# Side-chain changes in an antibody against a RidA family protein

The target was a RidA family protein from unclassified Acidocella.

Target sequence: MIHKRIRPFNTKDTYPEQRLDNDLCQAVVAGKTIYLRGQVAQDLDTRENVAVGDPSGQAEKVMANITLLLGECGAGLETICKVTVYLTDIRHREPVYRVLGRWMKGVYPVFTGLVVVALARPEWLVEVDIIAELP

Starting Fv, numbered sequentially along its heavy (H:) and light (L:) chains: VH: QVQLQQSGADLVRPGASVKLSCTASGFTFTDYYMHWVKQRPEQGLEWIGRIDPWDGSTKYAPKFQDKATLTADTSSNTAYLQLSSLTSEDTAVYYCGRDQLIDSWGQGTTLTVSS VL: DIVMTQSQKLMSTSVGDRVSITCKASQIVSKNLAWYQQKPGQSPKPLIYLASFRHTGVPDRFTGSGSGTDFTLTINNVQSDDLADYFCLQNYKFPYTFGAGTKLELK

Folding the sequences together gives this model.
């Protein structure tokens, strides 16, 4: 298999209420480039949704997930290059960005922030995409 | 330099109230949660709750919901723990701690409740 | 409330030894587990977050492991400066809860 694939899964296991059958993973390492699956406030091991209704609490869980996944790729938060933030409400921007900024203080990634109509489940208020580079 | 300077030791009577302070410096006060933790030798460490100084929102452990009130004053960069209806069970060292991942602790405040 | 159990209240060791301190959660807490060190008369000092990540300035001889309910703090090549109380904290669900602590002392 080309490229290192970290935490492979199928959408039938993550979204049992949706009739999907896609083979995905949480991270891909291609050469030195790391691509993370968009992270939401769902635990990587138990799949439990946390901090429902709490945008900043969800951002805390998102950053914990990103930290864990980058660690499994042999990297840390300092290696992050690109961050894309998807929100369901513009009013969540400040509380979410405050959390992301604390975790990534001194990192200086490029950011794009968007408000979207919906994420893959209604309880998710924030999703964050990450591209990083191994040193 | 991140610092959390707590108020000095206090001796109070049962039934009174007390307000303990934690003054922050070396970081943007409104960017970080502030936690409060109670320590007694026999019962160890107990999480009281946390406050977000940005909007004043709080979370409390159920055990402390009717005992503790957390507030923050952004003009003085100070977080407060108010304890009401004091009993001997409230005799402890109280710490403030910064951030979700707790990377800084104040020096602690000893509270003694004595008749 | 999630109960954090450190079954070993006291551990005796010698300088240079390898020591493992355990912490067990009454419910799954995934990797949301931190370790703290506290010396007499001092504030707690952070060691480990997310079960296995060291805080800045923590020596490599401190390692954390585990996930779910069973967690271990391992101290390799114990130094006299490592003699302290060690306790775990789960920050998976409110209320956050601490283990009762494990005291490490010299033989």
């Amino acid at each position: 298999m080309i490229h290192k694939r970290i935490r492979p899964f199928n959408t039938k296991d993550t979204y049992p209420e949706q009739r999907l059958d896609n083979d995905l993973c949480q991270a891909v390492v291609a050469g030195k480039t790391i691509y993370l699956r968009g992270q939401v406030a769902q635990d990587l091991d138990t799949r439990e949704n946390v901090a429902v209704g709490d945008p900043s609490g969800q951002a805390e869980k998102v950053m914990a997930n990103i930290t864990l996944l980058l660690g499994e790729c042999g990297a840390g938060l300092e290696t992050i290059c690109k961050v894309t933030v998807y929100l369901t409400d513009i009013r969540h921007r400040e509380p979410v960005y405050r959390v992301l900024g604390r975790w990534m203080k001194g990192v200086y990634p490029v950011f794009t922030g968007l408000v979207v109509v919906a994420l893959a489940r209604p309880e998710w208020l924030v999703e964050v995409d990450i591209i990083a580079e191994l040193p | 330099q991140v610092q959390l300077q707590q108020s000095g030791a206090d001796l109070v009577r049962p039934g009174a109230s007390v307000k303990l302070s934690c003054t922050a410096s070396g970081f943007t006060f409104t960017d970080y949660y502030m936690h409060w933790v109670k320590q007694r030798p026999e019962q160890g460490l107990e999480w009281i709750g946390r406050i977000d100084p940005w909007d004043g929102s709080t979370k409390y452990a159920p055990k402390f919901q009717d005992k503790a009130t957390l507030t923050a004053d952004t003009s003085s960069n100070t977080a407060y723990l108010q304890l009401s209806s004091l009993t001997s069970e409230d005799t402890a060292v109280y710490y403030c701690g910064r951030d979700q991942l707790i990377d800084s602790w104040g020096q602690g405040t000893t509270l003694t409740v004595s008749s | 409330d999630i109960v954090m159990t450190q079954s070993q209240k006291l551990m005796s060791t010698s300088v240079g030894d390898r020591v493992s301190i355990t912490c067990k959660a009454s419910q799954i807490v995934s990797k949301n587990l931190a370790w703290y060190q506290q010396k007499p008369g001092q504030s707690p000092k952070p060691l480990i977050y997310l079960a296995s990540f060291r805080h800045t300035g923590v020596p490599d001889r401190f390692t954390g492991s585990g996930s779910g309910t069973d967690f271990t703090l391992t101290i390799n090549n114990v130094q006299s400066d490592d003699l302290a109380d060690y306790f775990c904290l789960q920050n998976y669900k409110f209320p956050y809860t601490f283990g009762a602590g494990t005291k490490l002392e010299l033989k």

All structures and binding outcomes described here were computed, not measured.

## 1. H:Asp31 to Glu

Changing H:Asp31 to Glu left the prediction level with the starting design, which remained the incumbent. This CDR-H1 residue hydrogen-bonded through its backbone to the target's Arg102 (target residues carry no prefix). The longer Glu kept that bond and added a salt bridge to Lys105, but a loop lysine, probably mobile and well solvated, may have offered little net gain.

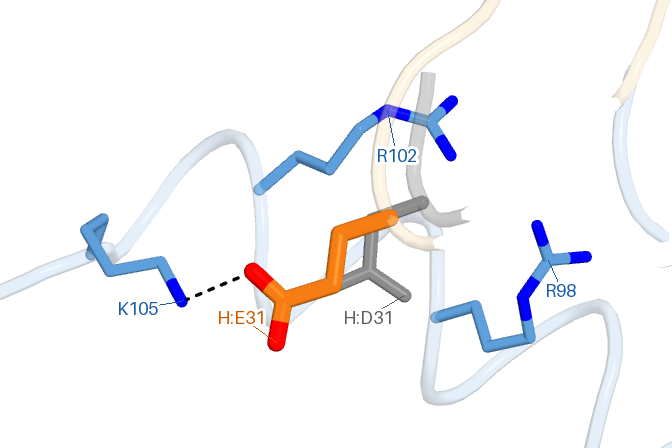
H:Asp31 to Glu, with the old side chain gray, the new one orange, and target residues Arg98, Arg102 and Lys105 blue. Throughout, dashed lines are the polar contacts of just the one model drawn; the text counts only contacts that most of the models share.

## 2. L:Leu50 to Phe, L:Phe53 to Pro

The mutant pairing L:Leu50 to Phe with L:Phe53 to Pro came out behind in the prediction. These CDR-L2 residues had shared a helical surface, L:Leu50 covering Ala64, Thr67 and Leu68, and L:Phe53 covering Thr67, Leu68 and Gly71. The mutant could not be placed reliably. The larger ring may have crowded the helix, or proline may have cost packing and bent the loop.

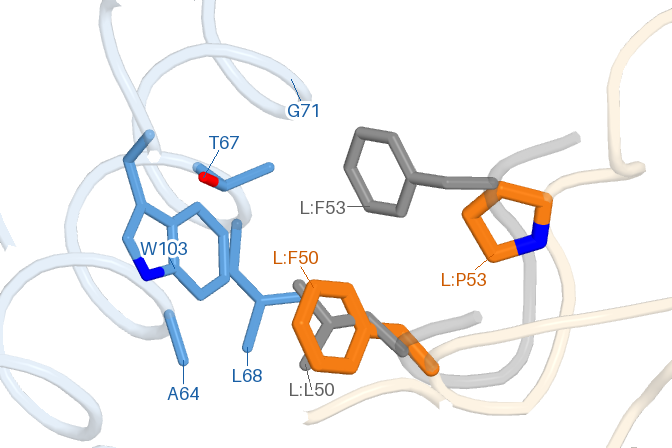
L:Leu50 to Phe and L:Phe53 to Pro, with target Ala64, Thr67, Leu68 and Gly71.

## 3. H:Tyr33 to Phe, L:Asn32 to Gly, L:Tyr92 to Arg

Together, H:Tyr33 to Phe, L:Asn32 to Gly and L:Tyr92 to Arg fell far behind the incumbent. All three removed hydrogen-bonding groups: H:Tyr33 had bonded to Ser56, L:Asn32 to Lys61, and L:Tyr92 to Thr46 and Glu48 while resting against Asp43. No dependable complex emerged, so those losses were a plausible explanation, with no single change identifiable as the cause.

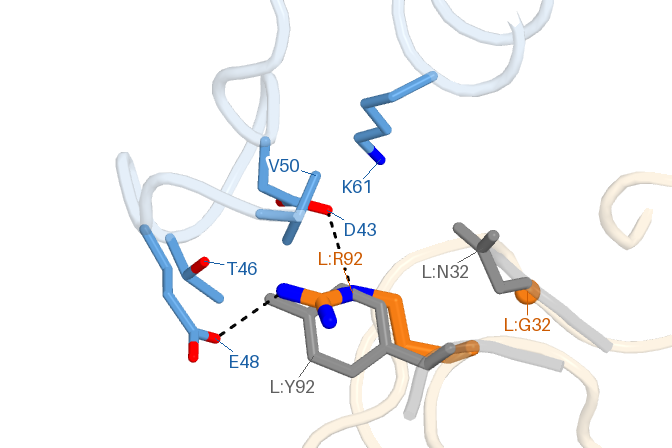
L:Tyr92 to Arg and L:Asn32 to Gly, with target Asp43, Thr46, Glu48 and Lys61.

## 4. H:Leu101 to Phe

H:Leu101 to Phe made no real difference to the prediction and was not kept. Both side chains at this CDR-H3 position lay against Trp103, suggesting that an aliphatic group served the target's indole about as well as an aromatic one.

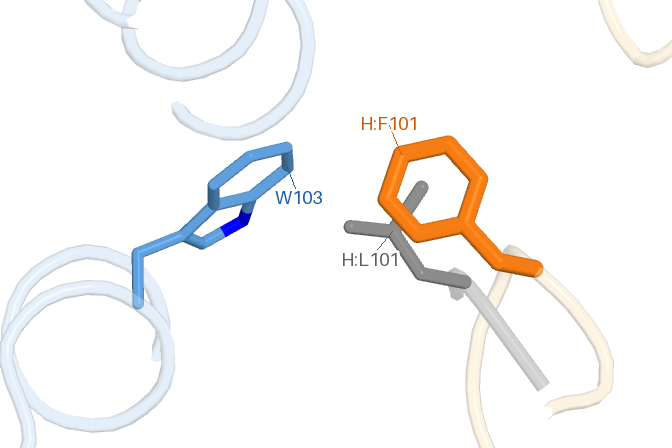
H:Leu101 to Phe beside target Trp103.

## 5. L:Ser52 to Met

With L:Ser52 to Met, the mutant came out ahead in the prediction and became the incumbent. The CDR-L2 serine had made no consistent target contact, whereas methionine just grazed Leu68. In neighbouring CDR-L1, L:Lys31 also gained a salt bridge to Asp45. The benefit may have come from a small extension of the hydrophobic patch, from that indirect pairing, or from both.

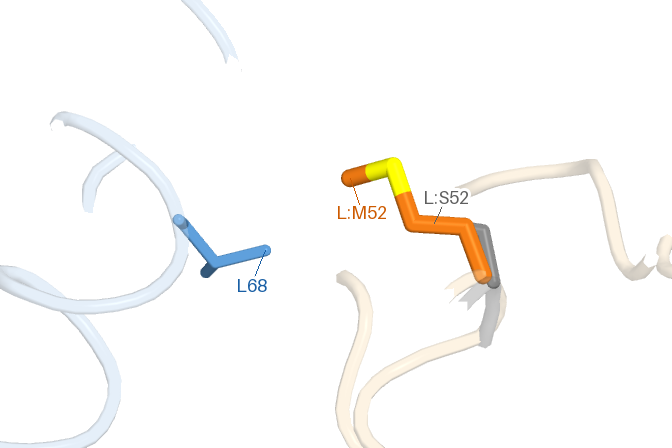
L:Ser52 to Met beside target Leu68.

## 6. H:Tyr33 to Trp

The single change H:Tyr33 to Trp put the mutant far behind. The CDR-H1 tyrosine had rested against Glu60, and with tryptophan the antibody had no well-defined position on the target. The larger indole perhaps did not fit among the residues then surrounding it.

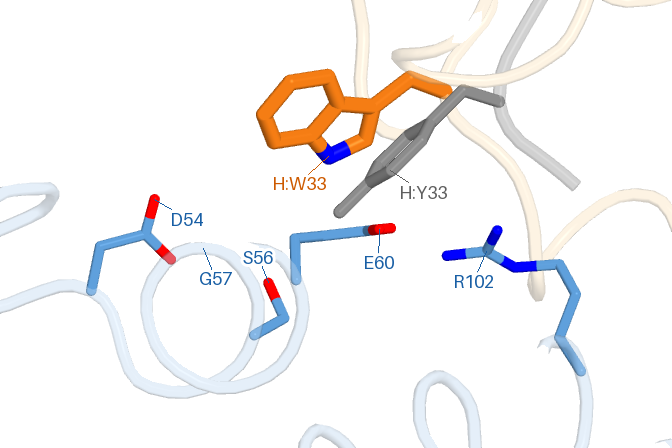
H:Tyr33 to Trp, with target Ser56, Gly57, Glu60 and Arg102.

## 7. H:Asp31 to Arg, L:Tyr92 to Asn, L:Lys93 to Leu

The prediction placed H:Asp31 to Arg, L:Tyr92 to Asn and L:Lys93 to Leu, taken together, far behind the incumbent. The new contacts were too uncertain to read, but the old ones suggested reasons. In CDR-L3, the changes removed the ring lying on Asp43 and the charge paired with Glu48. In CDR-H1, they put a positive side chain on a residue whose backbone had bonded to the similarly charged Arg102.

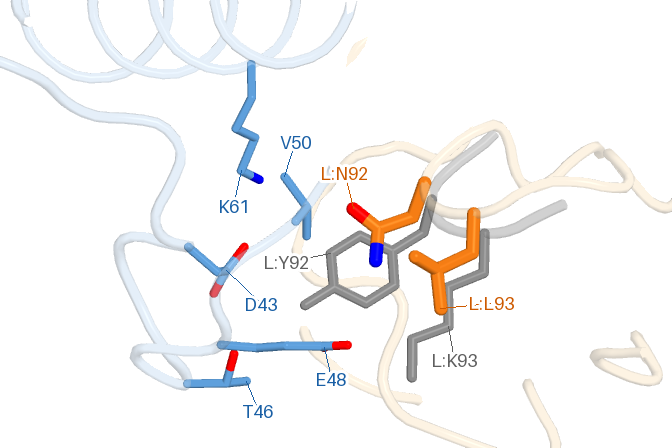
L:Tyr92 to Asn and L:Lys93 to Leu, with target Asp43, Thr46 and Glu48.

## 8. H:Asp99 to Glu, L:Asn32 to Glu

Combining H:Asp99 to Glu with L:Asn32 to Glu moved the design ahead, and both changes were carried forward. L:Glu32 turned a hydrogen bond with Lys61 into a salt bridge, while H:Glu99 preserved the bridge from CDR-H3 to Arg102. Each also sat near a target acid, Asp43 and Glu60 respectively. The new pairing with Lys61 may have outweighed those repulsions, although neither change was tested alone.

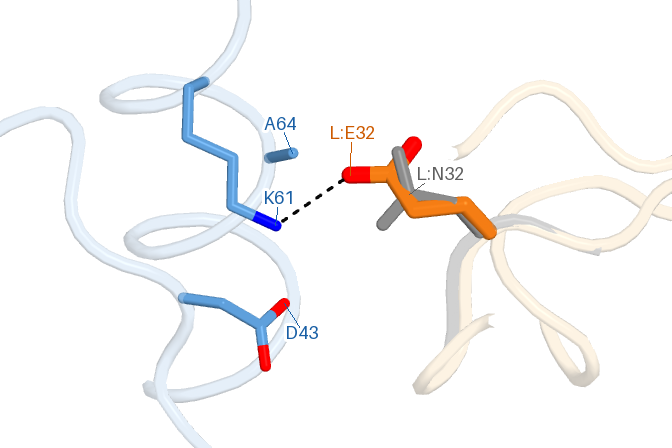
L:Asn32 to Glu, with target Asp43, Lys61 and Ala64.

## 9. H:Tyr32 to Ile, L:Leu50 to Met

H:Tyr32 to Ile with L:Leu50 to Met finished far behind in the prediction. The tyrosine had lain against Arg102, which isoleucine only brushed. Methionine kept leucine's contacts with Ala64, Thr67 and Leu68, and H:Tyr33 gained a hydrogen bond to Glu60. Aromatic faces suit arginine, so losing the ring was the most visible possible cost, though methionine's flexibility could also have contributed.

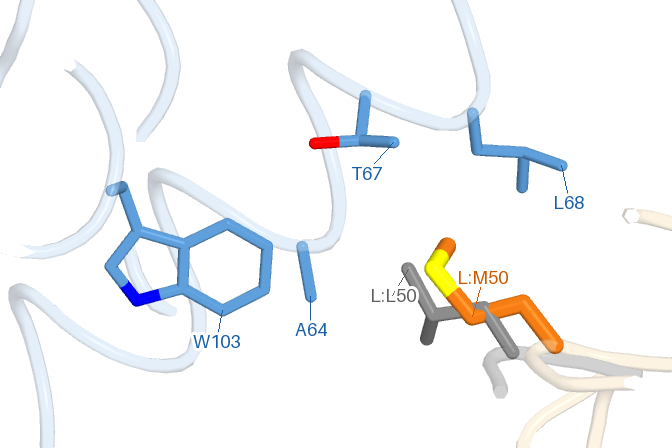
L:Leu50 to Met, with target Ala64, Thr67, Leu68 and Trp103.

## 10. H:Tyr33 to Trp, L:Glu32 to Asp, L:Tyr92 to Phe

A mutant carrying H:Tyr33 to Trp, L:Glu32 to Asp and L:Tyr92 to Phe came out behind by a wide margin. Where H:Tyr33 had sat against Glu60, tryptophan merely skimmed Ser56, Gly57, Glu60 and Arg102. L:Asp32 retained the Lys61 salt bridge, still close to Asp43. L:Phe92 stayed on Asp43 but lost the hydrogen bonds to Thr46 and Glu48, suggesting, without isolating it, a role for the tyrosine hydroxyl.

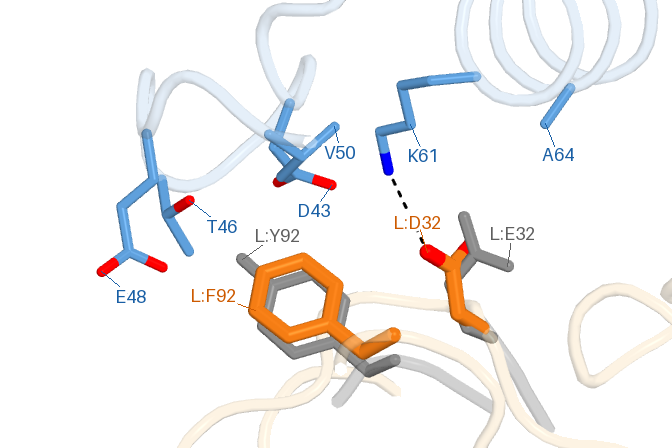
L:Tyr92 to Phe and L:Glu32 to Asp, with target Asp43, Thr46, Glu48 and Lys61.

## 11. H:Tyr33 to Trp, H:Asp52 to Glu, H:Ile102 to Tyr

A mutant carrying H:Tyr33 to Trp, H:Asp52 to Glu and H:Ile102 to Tyr came out ahead and took over as the incumbent. This time the indole settled onto the helix, extending the Glu60 contact to Ser56 and Gly57. In CDR-H2, H:Glu52 exchanged aspartate's salt bridge with Arg98 for a hydrogen bond to Ser56. It also approached Asp54, a repulsion perhaps offset by a new bridge between H:Arg50 and that acid. Neither residue at H:102 touched the target consistently.

Elsewhere, H:Gln100 shifted from Glu60 to Trp103, H:Glu99 lost its salt bridge to Arg102, and H:Thr30 lost a backbone hydrogen bond to Arg98. Since earlier tryptophan mutants had fallen far behind, the accompanying changes probably allowed a rearrangement that accommodated the ring, but their shares could not be separated.

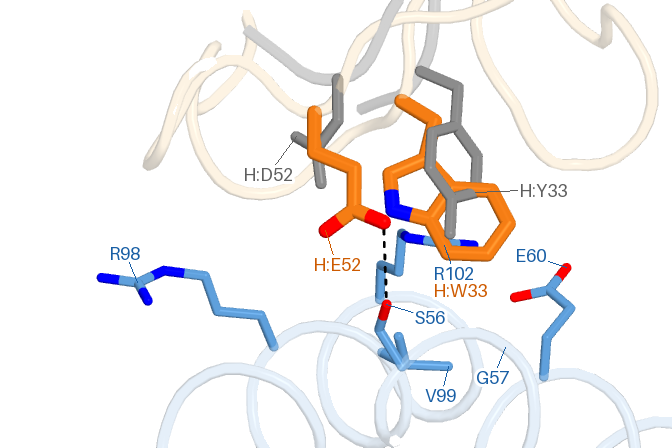
H:Tyr33 to Trp and H:Asp52 to Glu, with target Ser56, Gly57, Glu60 and Arg98.

## 12. L:Ser30 to Lys, L:Lys31 to Tyr, L:Tyr49 to Asn

Changing L:Ser30 to Lys, L:Lys31 to Tyr and L:Tyr49 to Asn sent the design far behind, with no trustworthy binding geometry. L:Ser30 had hydrogen-bonded to Asp43, and L:Lys31 had paired with Asp45 while leaning on Leu68. The framework residue L:Tyr49 had scarcely reached Thr67. Moving the lysine one position along may have spoiled the match to the acidic loop despite preserving net charge.

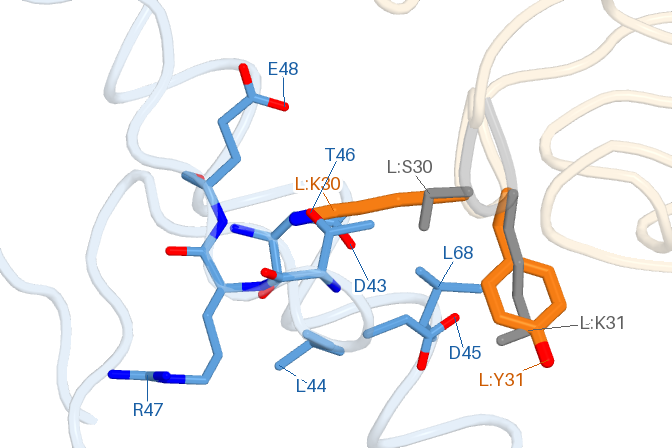
L:Lys31 to Tyr and L:Ser30 to Lys, superimposed on the earlier design's pose, with target Asp43, Asp45 and Leu68.

## 13. H:Gln100 to Leu, L:Lys31 to Arg, L:Phe53 to His

The combination of H:Gln100 to Leu, L:Lys31 to Arg and L:Phe53 to His landed far behind in the prediction. Leucine maintained the Trp103 contact, and arginine reproduced lysine's contacts with Asp45 and Leu68, as well as its proximity to Arg7. Histidine, however, kept only Thr67, giving up Leu68 and Gly71, and the framework's L:Ser67 lost its hydrogen bond to Asp45. Poorer coverage of the helix by a smaller, more polar ring was a plausible contributor.

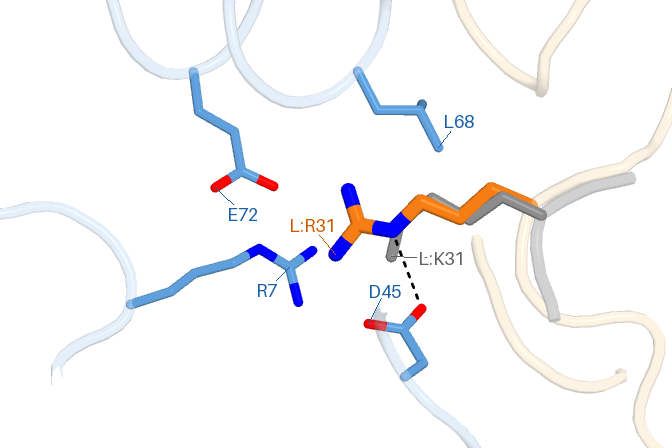
L:Lys31 to Arg, with target Arg7, Asp45, Leu68 and Glu72.

## 14. H:Glu99 to Tyr, L:Glu32 to Ile, L:Phe53 to Leu

With H:Glu99 to Tyr, L:Glu32 to Ile and L:Phe53 to Leu, the mutant came out behind the incumbent. H:Tyr99 made only glancing contact with Glu60 and Arg102, L:Ile32 replaced the Lys61 salt bridge with a faint touch, and L:Leu53 left Leu68 and Gly71 while hardly reaching Thr67. H:Thr30 gained a hydrogen bond to Arg98, but L:Ser67 lost its bond to Asp45. Relieving the repulsions near Glu60 and Asp43 apparently did not repay the looser fit.

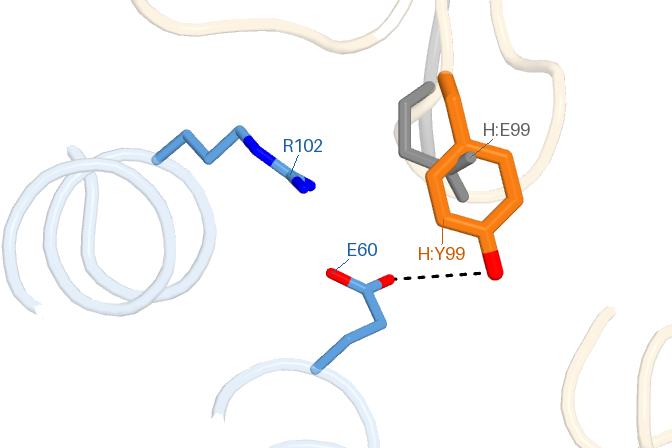
H:Glu99 to Tyr, with target Glu60 and Arg102.

## 15. L:Tyr96 to Leu

L:Tyr96 to Leu roughly tied with the incumbent and was not carried forward. Neither side chain at this CDR-L3 position made lasting contact with the target, consistent with the unchanged prediction.

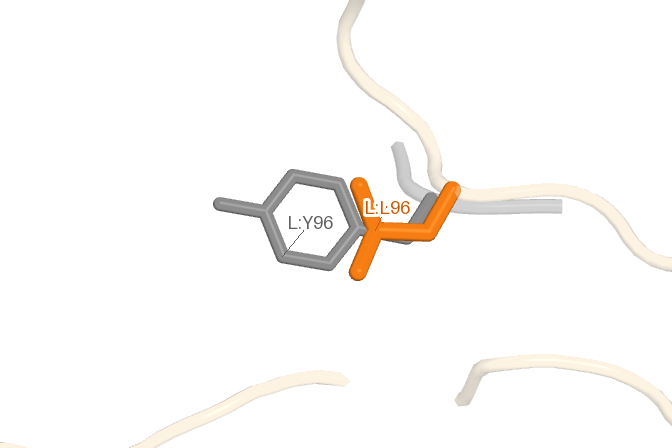
L:Tyr96 to Leu, with no target residue near enough to be drawn.

## 16. H:Trp33 to Tyr, H:Gln100 to Glu, L:Met52 to Ser

Reverting H:Trp33 to Tyr and L:Met52 to Ser while changing H:Gln100 to Glu left the mutant behind in the prediction. Tyrosine lay against Glu60 and Arg102 but no longer covered Ser56 and Gly57, and serine gave up the light touch on Leu68. H:Glu100 lost the Trp103 contact and brought another negative charge near Glu60. These costs together seemed to outweigh the restored salt bridge between H:Glu99 and Arg102.

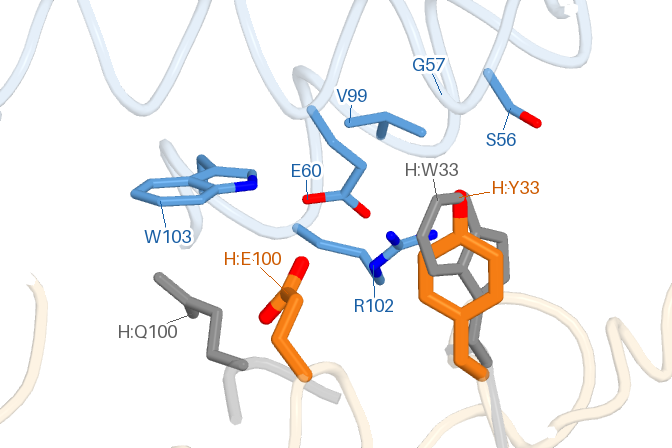
H:Trp33 to Tyr and H:Gln100 to Glu, with target Ser56, Gly57, Glu60, Arg102 and Trp103.

## The final design and what the predictions favored

The best design was mutant 11, which came out far ahead of the start and had a confidently predicted interface. It carried H:Tyr33 to Trp, H:Asp52 to Glu, H:Asp99 to Glu, H:Ile102 to Tyr, L:Asn32 to Glu and L:Ser52 to Met.

Final sequence: VH: QVQLQQSGADLVRPGASVKLSCTASGFTFTDYWMHWVKQRPEQGLEWIGRIEPWDGSTKYAPKFQDKATLTADTSSNTAYLQLSSLTSEDTAVYYCGREQLYDSWGQGTTLTVSS VL: DIVMTQSQKLMSTSVGDRVSITCKASQIVSKELAWYQQKPGQSPKPLIYLAMFRHTGVPDRFTGSGSGTDFTLTINNVQSDDLADYFCLQNYKFPYTFGAGTKLELK

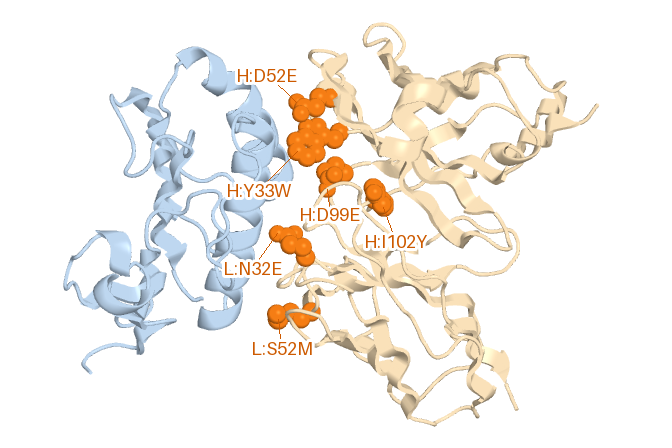
The whole final complex, with the target pale blue, the antibody pale orange and side chains that differ from the start as orange spheres.

Although most evidence came from combined changes, the predictions favored distinct chemistry on each part of the target. The helical surface from Ala64 to Gly71 suited hydrophobic cover from L:Leu50 and L:Phe53, with L:Met52 at its edge. The acidic loop from Asp43 to Glu48 suited hydrogen-bonding groups and well-placed positive charges, supplied by L:Ser30, L:Lys31, L:Ser67, L:Tyr92 and L:Lys93. Nearby Lys61 suited an acid at L:32.

On the heavy side, the favored arrangement put H:Tyr32 and H:Glu99 against Arg102, H:Trp54 and H:Asp31 against Arg98, and neutral H:Gln100 against Trp103. Tryptophan at H:33 covered Ser56, Gly57 and Glu60, but was favored only alongside H:Glu52 and H:Tyr102. The predictions argued against introducing that tryptophan alone, and against combinations that stripped the ring from H:32, the hydroxyl from L:92 or the phenylalanine from L:53, displaced the lysines facing the acidic loop, or put an acid at H:100 beside Glu60.